# Design review: a minibinder against a DUF190 protein

The binder covers a patch of β-sheet on a DUF190 domain-containing protein from Burkholderiaceae. This surface offers an exposed strand edge, a face of aromatic and polar side chains, and neighbouring loops.

Target sequence: MERGYQVTFYTQHDRRHGNKLLAEWLMDTLREMGIAGSTMMVCTEGLGHDHELHRYHFRSPHDQPVEVCMVVSEADCERVFRRLDDEEGLALFYARTPVEFGNAGGSQA

Starting binder, 81 residues: SLSKYKNIRMELEHKQDKDNIYIKVTLEGDNGKTVTFDIIVDKKSGDVDIDDDEEVEEFLEDPDVEHAIYSQIDFLLKLLQ

Predicted structure:
């Protein structure tokens, strides 16, 4: 069991950073840094999660919320945010939650 | 849009007992303003109780903040079962 953080970045489908969609740029950046535990989720309906109805602005595909999630060690979390702080013109909304994580089945390829 | 807090930082601390998840949420906006409030989640039912005041309610009126809060509650419910 390792201690770290779950971090979710909240953006929109059409939001851009430079020549890329922001979510794609972010996923590419995390991959280049060797961050293995990242996932992108596109919210296609007006419900965020199970227990209460959330209202999103889904007027078009361009307004769809996008979440980019990572589960990272404390050290990798610091590396990521240092890298993001260096990126000019980047504005990110995020939530960060302490977690304990690891592999349930041992080492995997 | 109601998304006037484009650099909002959300930090969560959590603990649990047999029946509940207890969450303390800290939101920091662009101007350095910080609000802190508590959430209690019933692990069996998923019922959510947010202990907020007028200042916290202003943040919660932002759909992006509300979405993020419930996204994190759902994550914790799955993690801590």
């Amino acid at each position: 069991m390792e201690r770290g953080y779950q971090v979710t970045f909240y953006t929109q489908h059409d939001r851009r950073h430079g020549n890329k969609l922001l979510a794609e740029w972010l996923m590419d950046t995390l991959r280049e840094m060797g961050i293995a535990g990242s996932t992108m989720m596109v919210c296609t309906e007006g419900l965020g999660h199970d227990h209460e109805l959330h209202r999103y602005h889904f007027r078009s595909p361009h307004d769809q919320p996008v979440e980019v999630c990572m589960v990272v060690s404390e050290a990798d979390c610091e590396r990521v945010f240092r890298r993001l702080d260096d990126e000019e013109g980047l504005a990110l909304f995020y939530a960060r939650t302490p977690v304990e994580f690891g592999n349930a089945g041992g080492s995997q390829a | 849009s109601l998304s006037k807090y484009k650099n909002i930082r959300m930090e969560l601390e959590h603990k649990q007992d047999k029946d509940n998840i207890y969450i303390k949420v800290t939101l920091e906006g662009d101007n350095g303003k910080t609000v802190t409030f508590d959430i209690i989640v019933d692990k069996k039912s998923g019922d959510v109780d947010i202990d907020d005041d007028e200042e916290v309610e202003e943040f919660l009126e932002d759909p992006d903040v509300e979405h993020a809060i419930y996204s994190q509650i759902d994550f914790l419910l799955k993690l801590l079962q």

Binder strand 1 pairs with the target backbone at Tyr94 and Arg96, while binder helix 2 lies across the sheet, over the target's Tyr10 and Phe93. All structures and outcomes here are computational predictions, unconfirmed by experiment. Each step makes replacements in the template, meaning the best design so far, and is compared with it.

## 1. Asn31 to Asp, His67 to Asn

The binder's Asn31 sits in a loop without lasting target contact. Its His67, on helix 2, rests against target Tyr10 and Tyr56 and hydrogen-bonds to target Glu67. The pair is predicted to be deleterious, so the starting design stays. No reliable binding arrangement emerges. Asparagine can still hydrogen-bond, but it lacks a ring, which may matter beside the tyrosines.

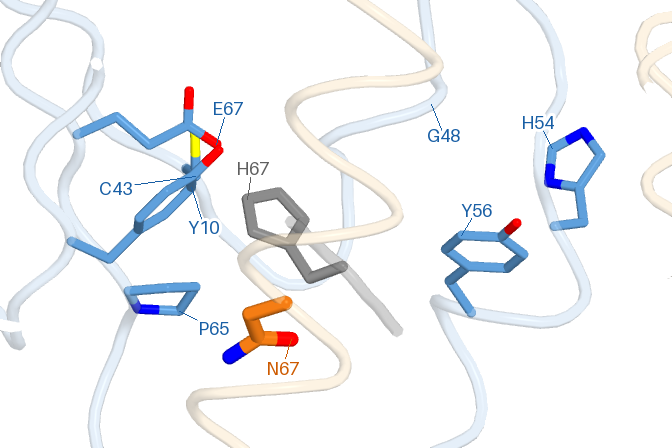
Binder His67 to Asn, with the old side chain gray, the new one orange, and target residues including Tyr10, Tyr56 and Glu67 blue. Here and below, any dashes link polar atoms that lie close in one sampled model; the description keeps to bonds found in a majority of the models.

## 2. Arg9 to Glu, Met10 to Gly, Phe75 to Val

On binder strand 1, Arg9 touches target Tyr94, while Met10 pairs with the target backbone and covers Phe93 and Ala95. Binder Phe75, on helix 2, meets target Gln6 and Val99. Predicted affinity is lower, and the variant cannot be placed with confidence. Both hydrophobic side chains shrink, and glycine may also loosen the paired strand.

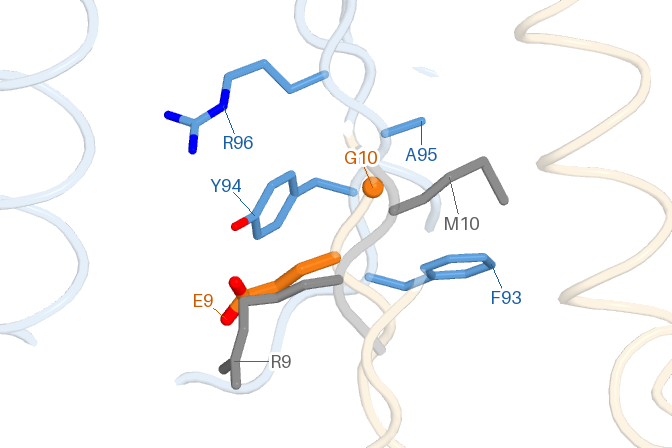
Binder Met10 to Gly and Arg9 to Glu, beside target Phe93 through Arg96.

## 3. Val65 to Phe, His67 to Asn, Tyr70 to Phe

Along binder helix 2, Val65 touches target Phe93, His67 meets target Tyr10, Tyr56 and Glu67, and Tyr70 has no consistent partner. The variant underperforms in silico and is dropped. Its contacts are uncertain, though the loss of the histidine ring is again a suspect, as is crowding by Phe65.

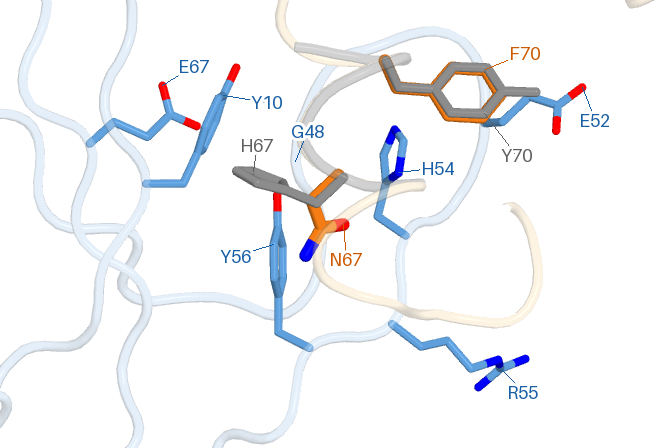
Binder His67 to Asn and Tyr70 to Phe, near target Tyr10, His54, Tyr56 and Glu67.

## 4. Arg9 to Trp, Leu76 to Met, Leu77 to Ile

Binder Arg9 lies against target Tyr94. On helix 2, Leu76 grazes target Thr97 and Leu77 makes no regular contact. The set is predicted to be deleterious, with no dependable model of the complex. Tryptophan may fit poorly at the strand edge, or the leucine replacements may disturb the binder's own packing.

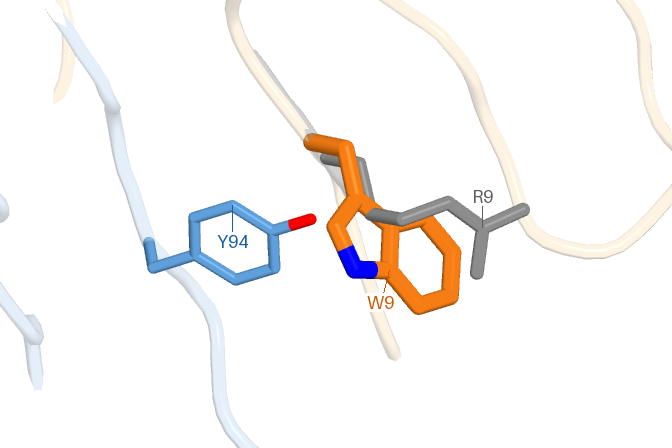
Binder Arg9 to Trp, beside target Tyr94.

## 5. Ser45 to Thr, Ser71 to Arg

Binder Ser45 is a loop residue with no stable partner, whereas Ser71 on helix 2 touches target Tyr10 and hydrogen-bonds to it and to Glu67. Predicted affinity is lower, and the template stands. The binder's placement is unresolved. Arginine may struggle to replace serine's short hydrogen bonds among these particular neighbours, but Thr45 could also contribute.

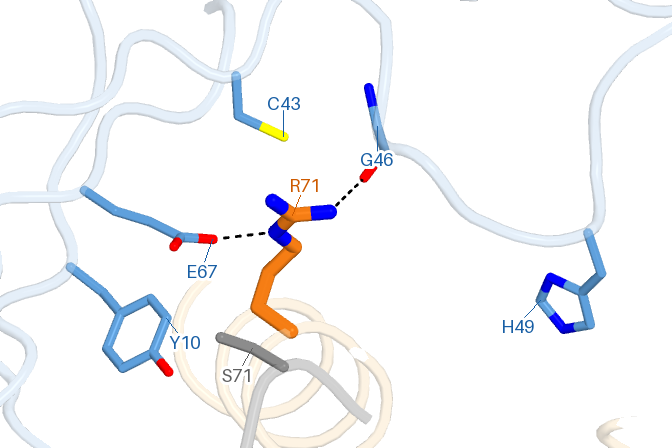
Binder Ser71 to Arg, near target Tyr10, Cys43 and Glu67.

## 6. Ile8 to Phe, Ala68 to Phe

Binder Ile8, just before strand 1, touches target Phe93, and Ala68 on helix 2 sits against target Tyr10 and Phe93. The variant underperforms in silico and finds no convincing position. Alanine probably lets the helix approach these rings closely, leaving little room for another.

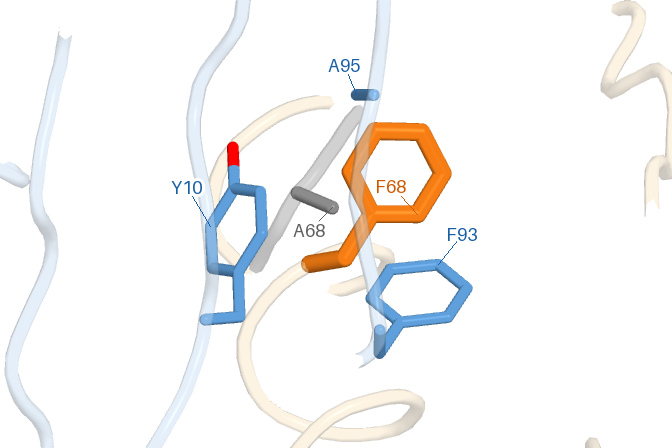
Binder Ala68 to Phe, with target Tyr10, Phe93 and Ala95.

## 7. His67 to Gly, Tyr70 to Phe, Asp74 to Ser

Of these binder helix residues, only His67 consistently engages the target, at Tyr10, Tyr56 and Glu67. The replacements are predicted to be deleterious. New contacts cannot be assigned, but glycine removes the contacting side chain and tends to destabilize helices, either of which could explain the result.

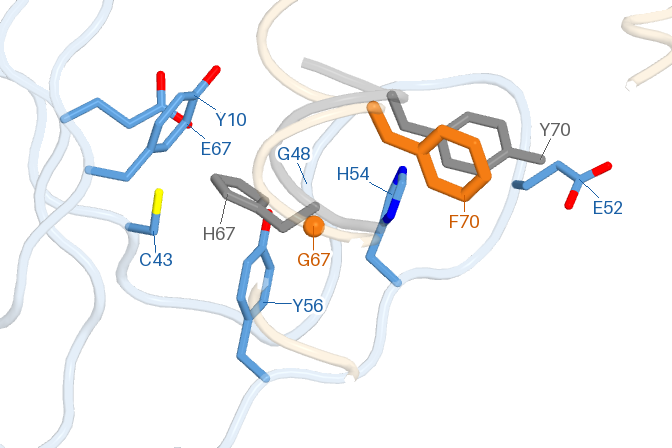
Binder His67 to Gly and Tyr70 to Phe, near target Tyr10, Tyr56 and Glu67.

## 8. Leu76 to Tyr, Leu77 to Ser

Binder Leu76 only brushes target Thr97, and Leu77 has no persistent contact. Predicted affinity is lower, and the complex is poorly defined. The original contacts do not explain this; the leucines may instead help seat helix 2 against the rest of the binder.

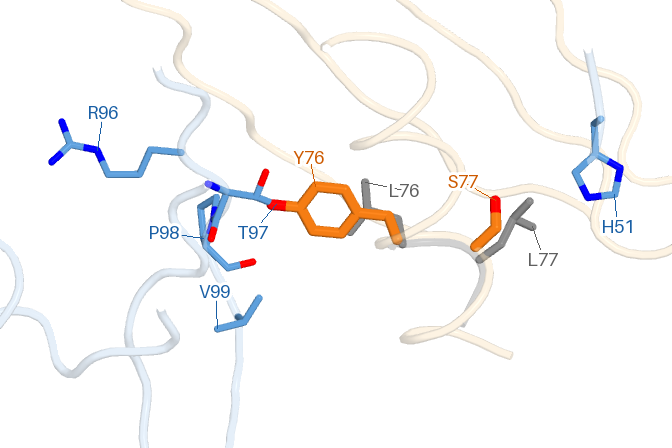
Binder Leu76 to Tyr and Leu77 to Ser, near target His51, Thr97 and Val99.

## 9. Glu11 to Arg, Pro63 to Ser, Tyr70 to Ala

Binder Glu11, on strand 1, lies along target Arg96 and forms a salt bridge with it. Pro63 and Tyr70 on helix 2 lack steady partners. The variant underperforms in silico and is set aside. Its geometry is uncertain, but putting a positive charge opposite target Arg96 is a plausible cause.

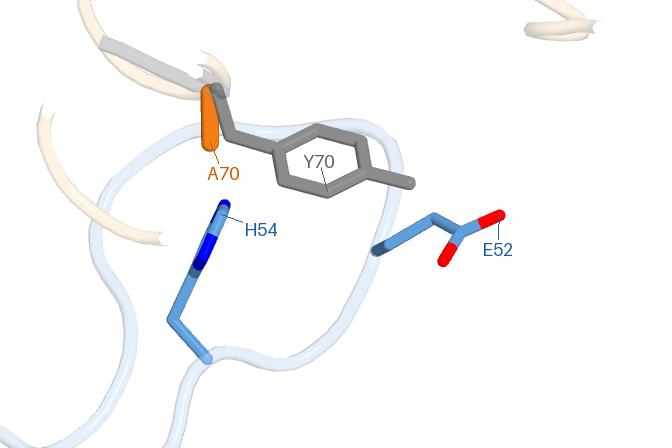
Binder Tyr70 to Ala, with target Glu52 and His54.

## 10. His67 to Tyr, Ser71 to Arg

Binder His67 and Ser71, a helical turn apart, both touch target Tyr10 and hydrogen-bond to target Glu67; the histidine also meets target Tyr56. Predicted affinity is much higher, and this variant becomes the template.

Tyr67 nestles against target Tyr10, Phe58 and Pro65 and keeps the hydrogen bond to Glu67. Arg71 lies on target Tyr10 and forms a salt bridge with the same glutamate. Elsewhere, binder Ile8 gains backbone hydrogen bonds to target Leu92 and Tyr94, and binder Leu12 reaches target Ala95. The larger ring probably fills this site while preserving its polar contact. Given step 5, arginine may depend on that neighbour or simply be tolerated beside it.

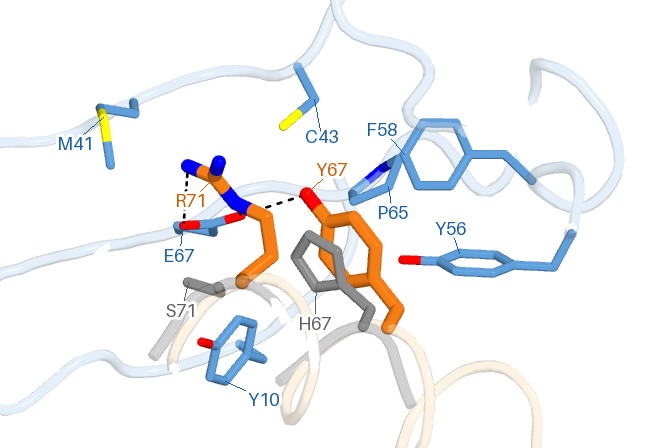
Binder His67 to Tyr and Ser71 to Arg, with target Tyr10, Phe58, Pro65 and Glu67.

## 11. Lys6 to Glu, Ile8 to Gly, Asp64 to Met

In the binder's opening loop, Lys6 grazes target Ala91 and Leu92, while Ile8 touches target Phe93 and pairs with the backbone on either side of it. Asp64, on helix 2, just reaches target Phe93. The set is predicted to be beneficial and is carried forward.

Glu6 forms a salt bridge with target Arg15 and backbone hydrogen bonds with Leu92 and Phe93. Gly8 keeps the bond to target Tyr94, and Met64 rests on target Tyr10, Phe58 and Pro65. Target Phe93 now meets binder Met10 and Leu27 and loses Val65, while binder Tyr67 adds target Cys43. Methionine plausibly suits this nonpolar patch better than aspartate, though its share is not isolated.

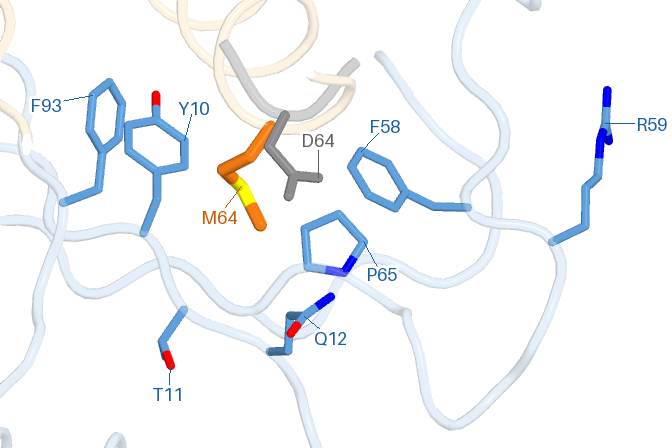
Binder Asp64 to Met, with target Tyr10, Phe58, Pro65 and Phe93.

## 12. Glu6 to Lys, Arg71 to Ser

Both replacements restore starting residues. Binder Glu6 pairs its charge with target Arg15, and binder Arg71 does so with target Glu67 while touching Tyr10 and Leu47. The change is predicted to be neutral, and the template is kept.

Lys6 retains the backbone bonds to target Leu92 and Phe93. Ser71 again hydrogen-bonds to target Tyr10 and Glu67, although binder Gln72 loses its bond to target Gln6. The salt bridges therefore look dispensable, suggesting that the earlier gains owe more to the accompanying replacements.

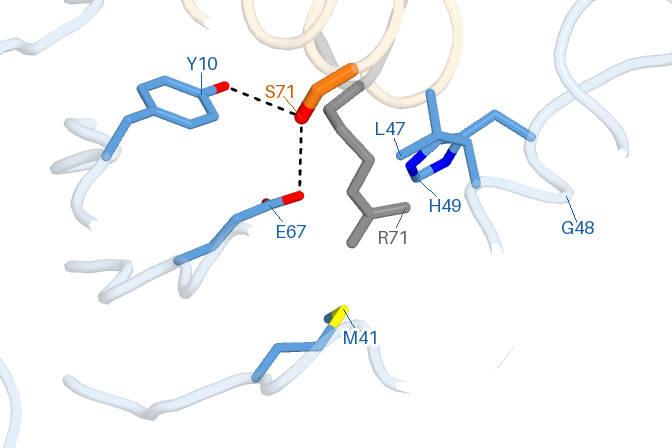
Binder Arg71 to Ser, near target Tyr10, Leu47 and Glu67.

## 13. Leu27 to Ile, Pro63 to Gly, Leu76 to Ile

In the template, Leu27 on strand 2 touches target Phe93, Pro63 leans on target Phe58, and Leu76 skims target Thr97. Predicted affinity is about the same, and none is adopted. Ile27 loses its contact and Gly63 only brushes the target, while Ile76 settles against Thr97. These small changes may cancel, or each may matter little.

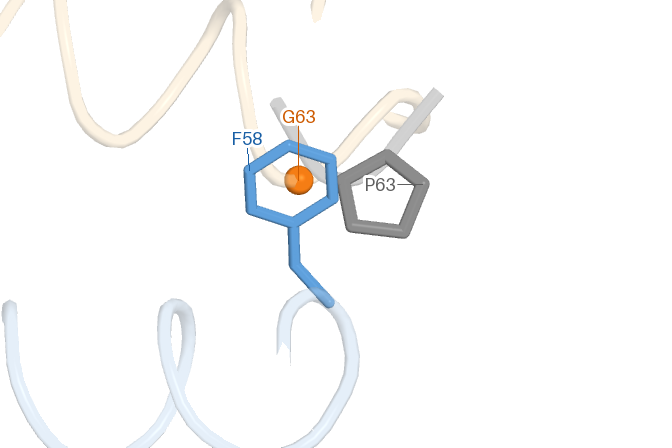
Binder Pro63 to Gly, beside target Phe58.

## 14. Asp74 to Arg, Phe75 to His

On binder helix 2, Asp74 lies near the like-charged target Asp50, and Phe75 covers target Gln6 and Val99. The variant underperforms in silico and is not kept.

Arg74 forms a salt bridge with target Asp50, and His75 hydrogen-bonds to target Gln6, but the binder shifts. Its Val65 and Glu66 gain contacts with target Phe93 and Tyr56, respectively. Meanwhile, its His14 loses a hydrogen bond to the backbone of target Pro98, and its Gln72 loses those to target Gln6 and Thr8. The new interactions apparently cannot repay the lost packing and hydrogen bonds.

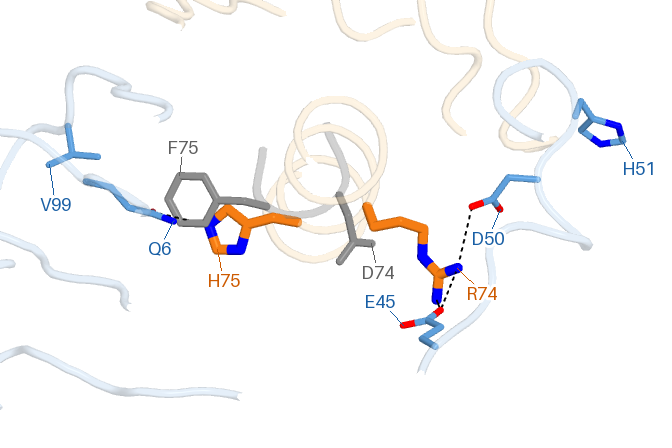
Binder Phe75 to His and Asp74 to Arg, with target Gln6, Asp50 and Val99.

## 15. Gly46 to Leu, Gln72 to Ser

Binder Gly46, on strand 4, has no lasting target contact. Gln72, on helix 2, hydrogen-bonds to target Gln6, Thr8, Tyr10 and Thr97 and touches Ala95. The pair is predicted to be strongly deleterious, and no trustworthy complex results. Serine is probably too short to span this polar network, although leucine in place of glycine could also strain the fold.

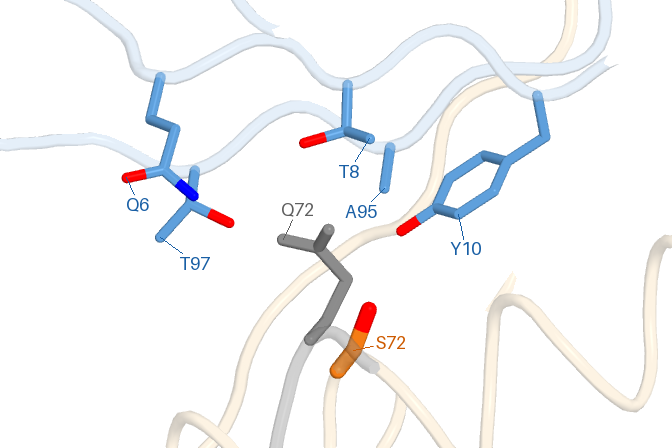
Binder Gln72 to Ser, with target Gln6, Thr8, Tyr10, Ala95 and Thr97.

## 16. Glu11 to Ala, Ala68 to Leu

Binder Glu11 holds its salt bridge with target Arg96, and Ala68 sits against target Tyr10 and Phe93. Predicted affinity is much lower, leaving the template unchanged. The new contacts are indeterminate. Losing the charge pair and crowding the helix face are both plausible causes, consistent with steps 9 and 6.

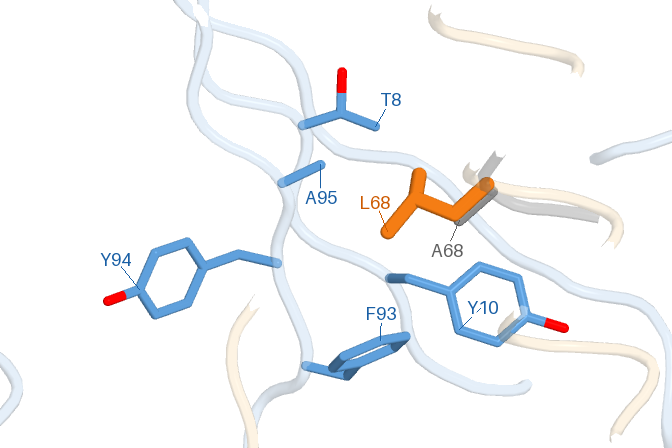
Binder Ala68 to Leu, near target Tyr10, Phe93 and Ala95.

## 17. Tyr5 to Met, Gly29 to Ala, Leu80 to Asn

Binder Tyr5, in the opening loop, makes glancing contact with target Phe93. Gly29 on strand 2 and Leu80 on helix 2 have no regular target partners. The variant outperforms the template in silico and replaces it.

Met5 now packs against target Phe93, as does binder Met64, while Leu27 loses that contact. Ala29 and Asn80 still do not engage the target. Flexible methionine may fit around the ring better than tyrosine, though the other replacements could help through the fold.

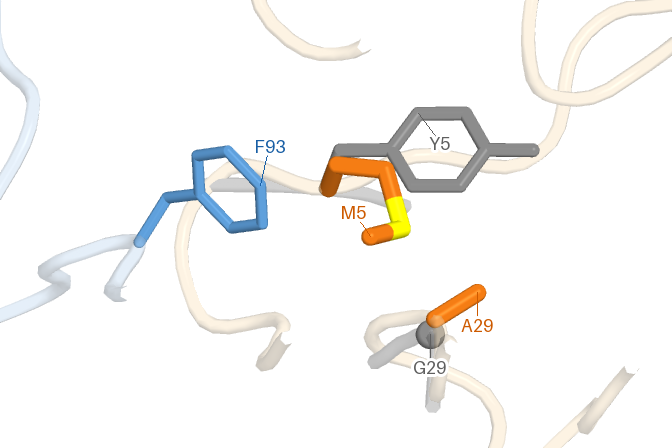
Binder Tyr5 to Met and Gly29 to Ala, with target Phe93.

## The final design and what the target wants

The best design is that of step 17, which also carries the replacements of steps 10 and 11. Its predicted affinity is much higher than the starting design's, and its interface is modelled with confidence.

Final binder: SLSKMENGRMELEHKQDKDNIYIKVTLEADNGKTVTFDIIVDKKSGDVDIDDDEEVEEFLEDPMVEYAIYRQIDFLLKLNQ

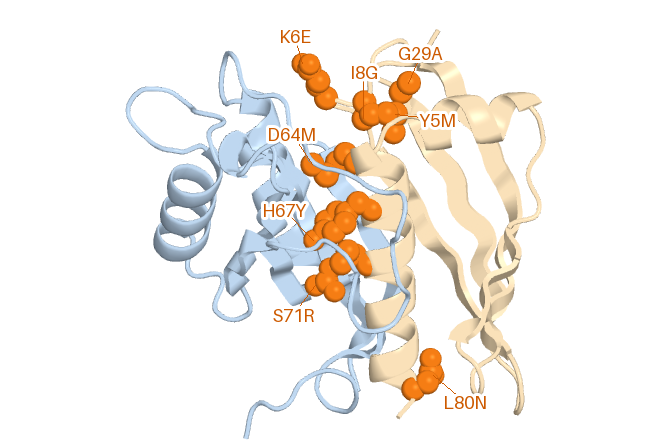
The final complex, with the target pale blue, the binder pale orange, and side chains that differ from the start as orange spheres.

Because replacements always come in groups, preferences at single positions remain inferences. The predictions favor backbone pairing along target Leu92 to Arg96, supported by a hydrophobic side chain at binder position 10 and an acidic one at 11, opposite target Arg96. They also favor flexible, nonpolar methionines at binder positions 5 and 64, around target Phe93.

On binder helix 2, they favor a hydrogen-bonding aromatic at 67, preferably tyrosine, and a small alanine at 68 against target Tyr10. Glutamine at 72 reaches the sheet's polar side chains, and phenylalanine at 75 covers target Val99. Position 71 can address target Glu67 with serine or, alongside Tyr67, with arginine.

The predictions disfavor designs with bulk at binder position 68, shortened side chains at 10, 67, 72 or 75, or no acid at 11. Added salt bridges appear less valuable than close packing and an intact hydrogen-bond network around binder Gln72.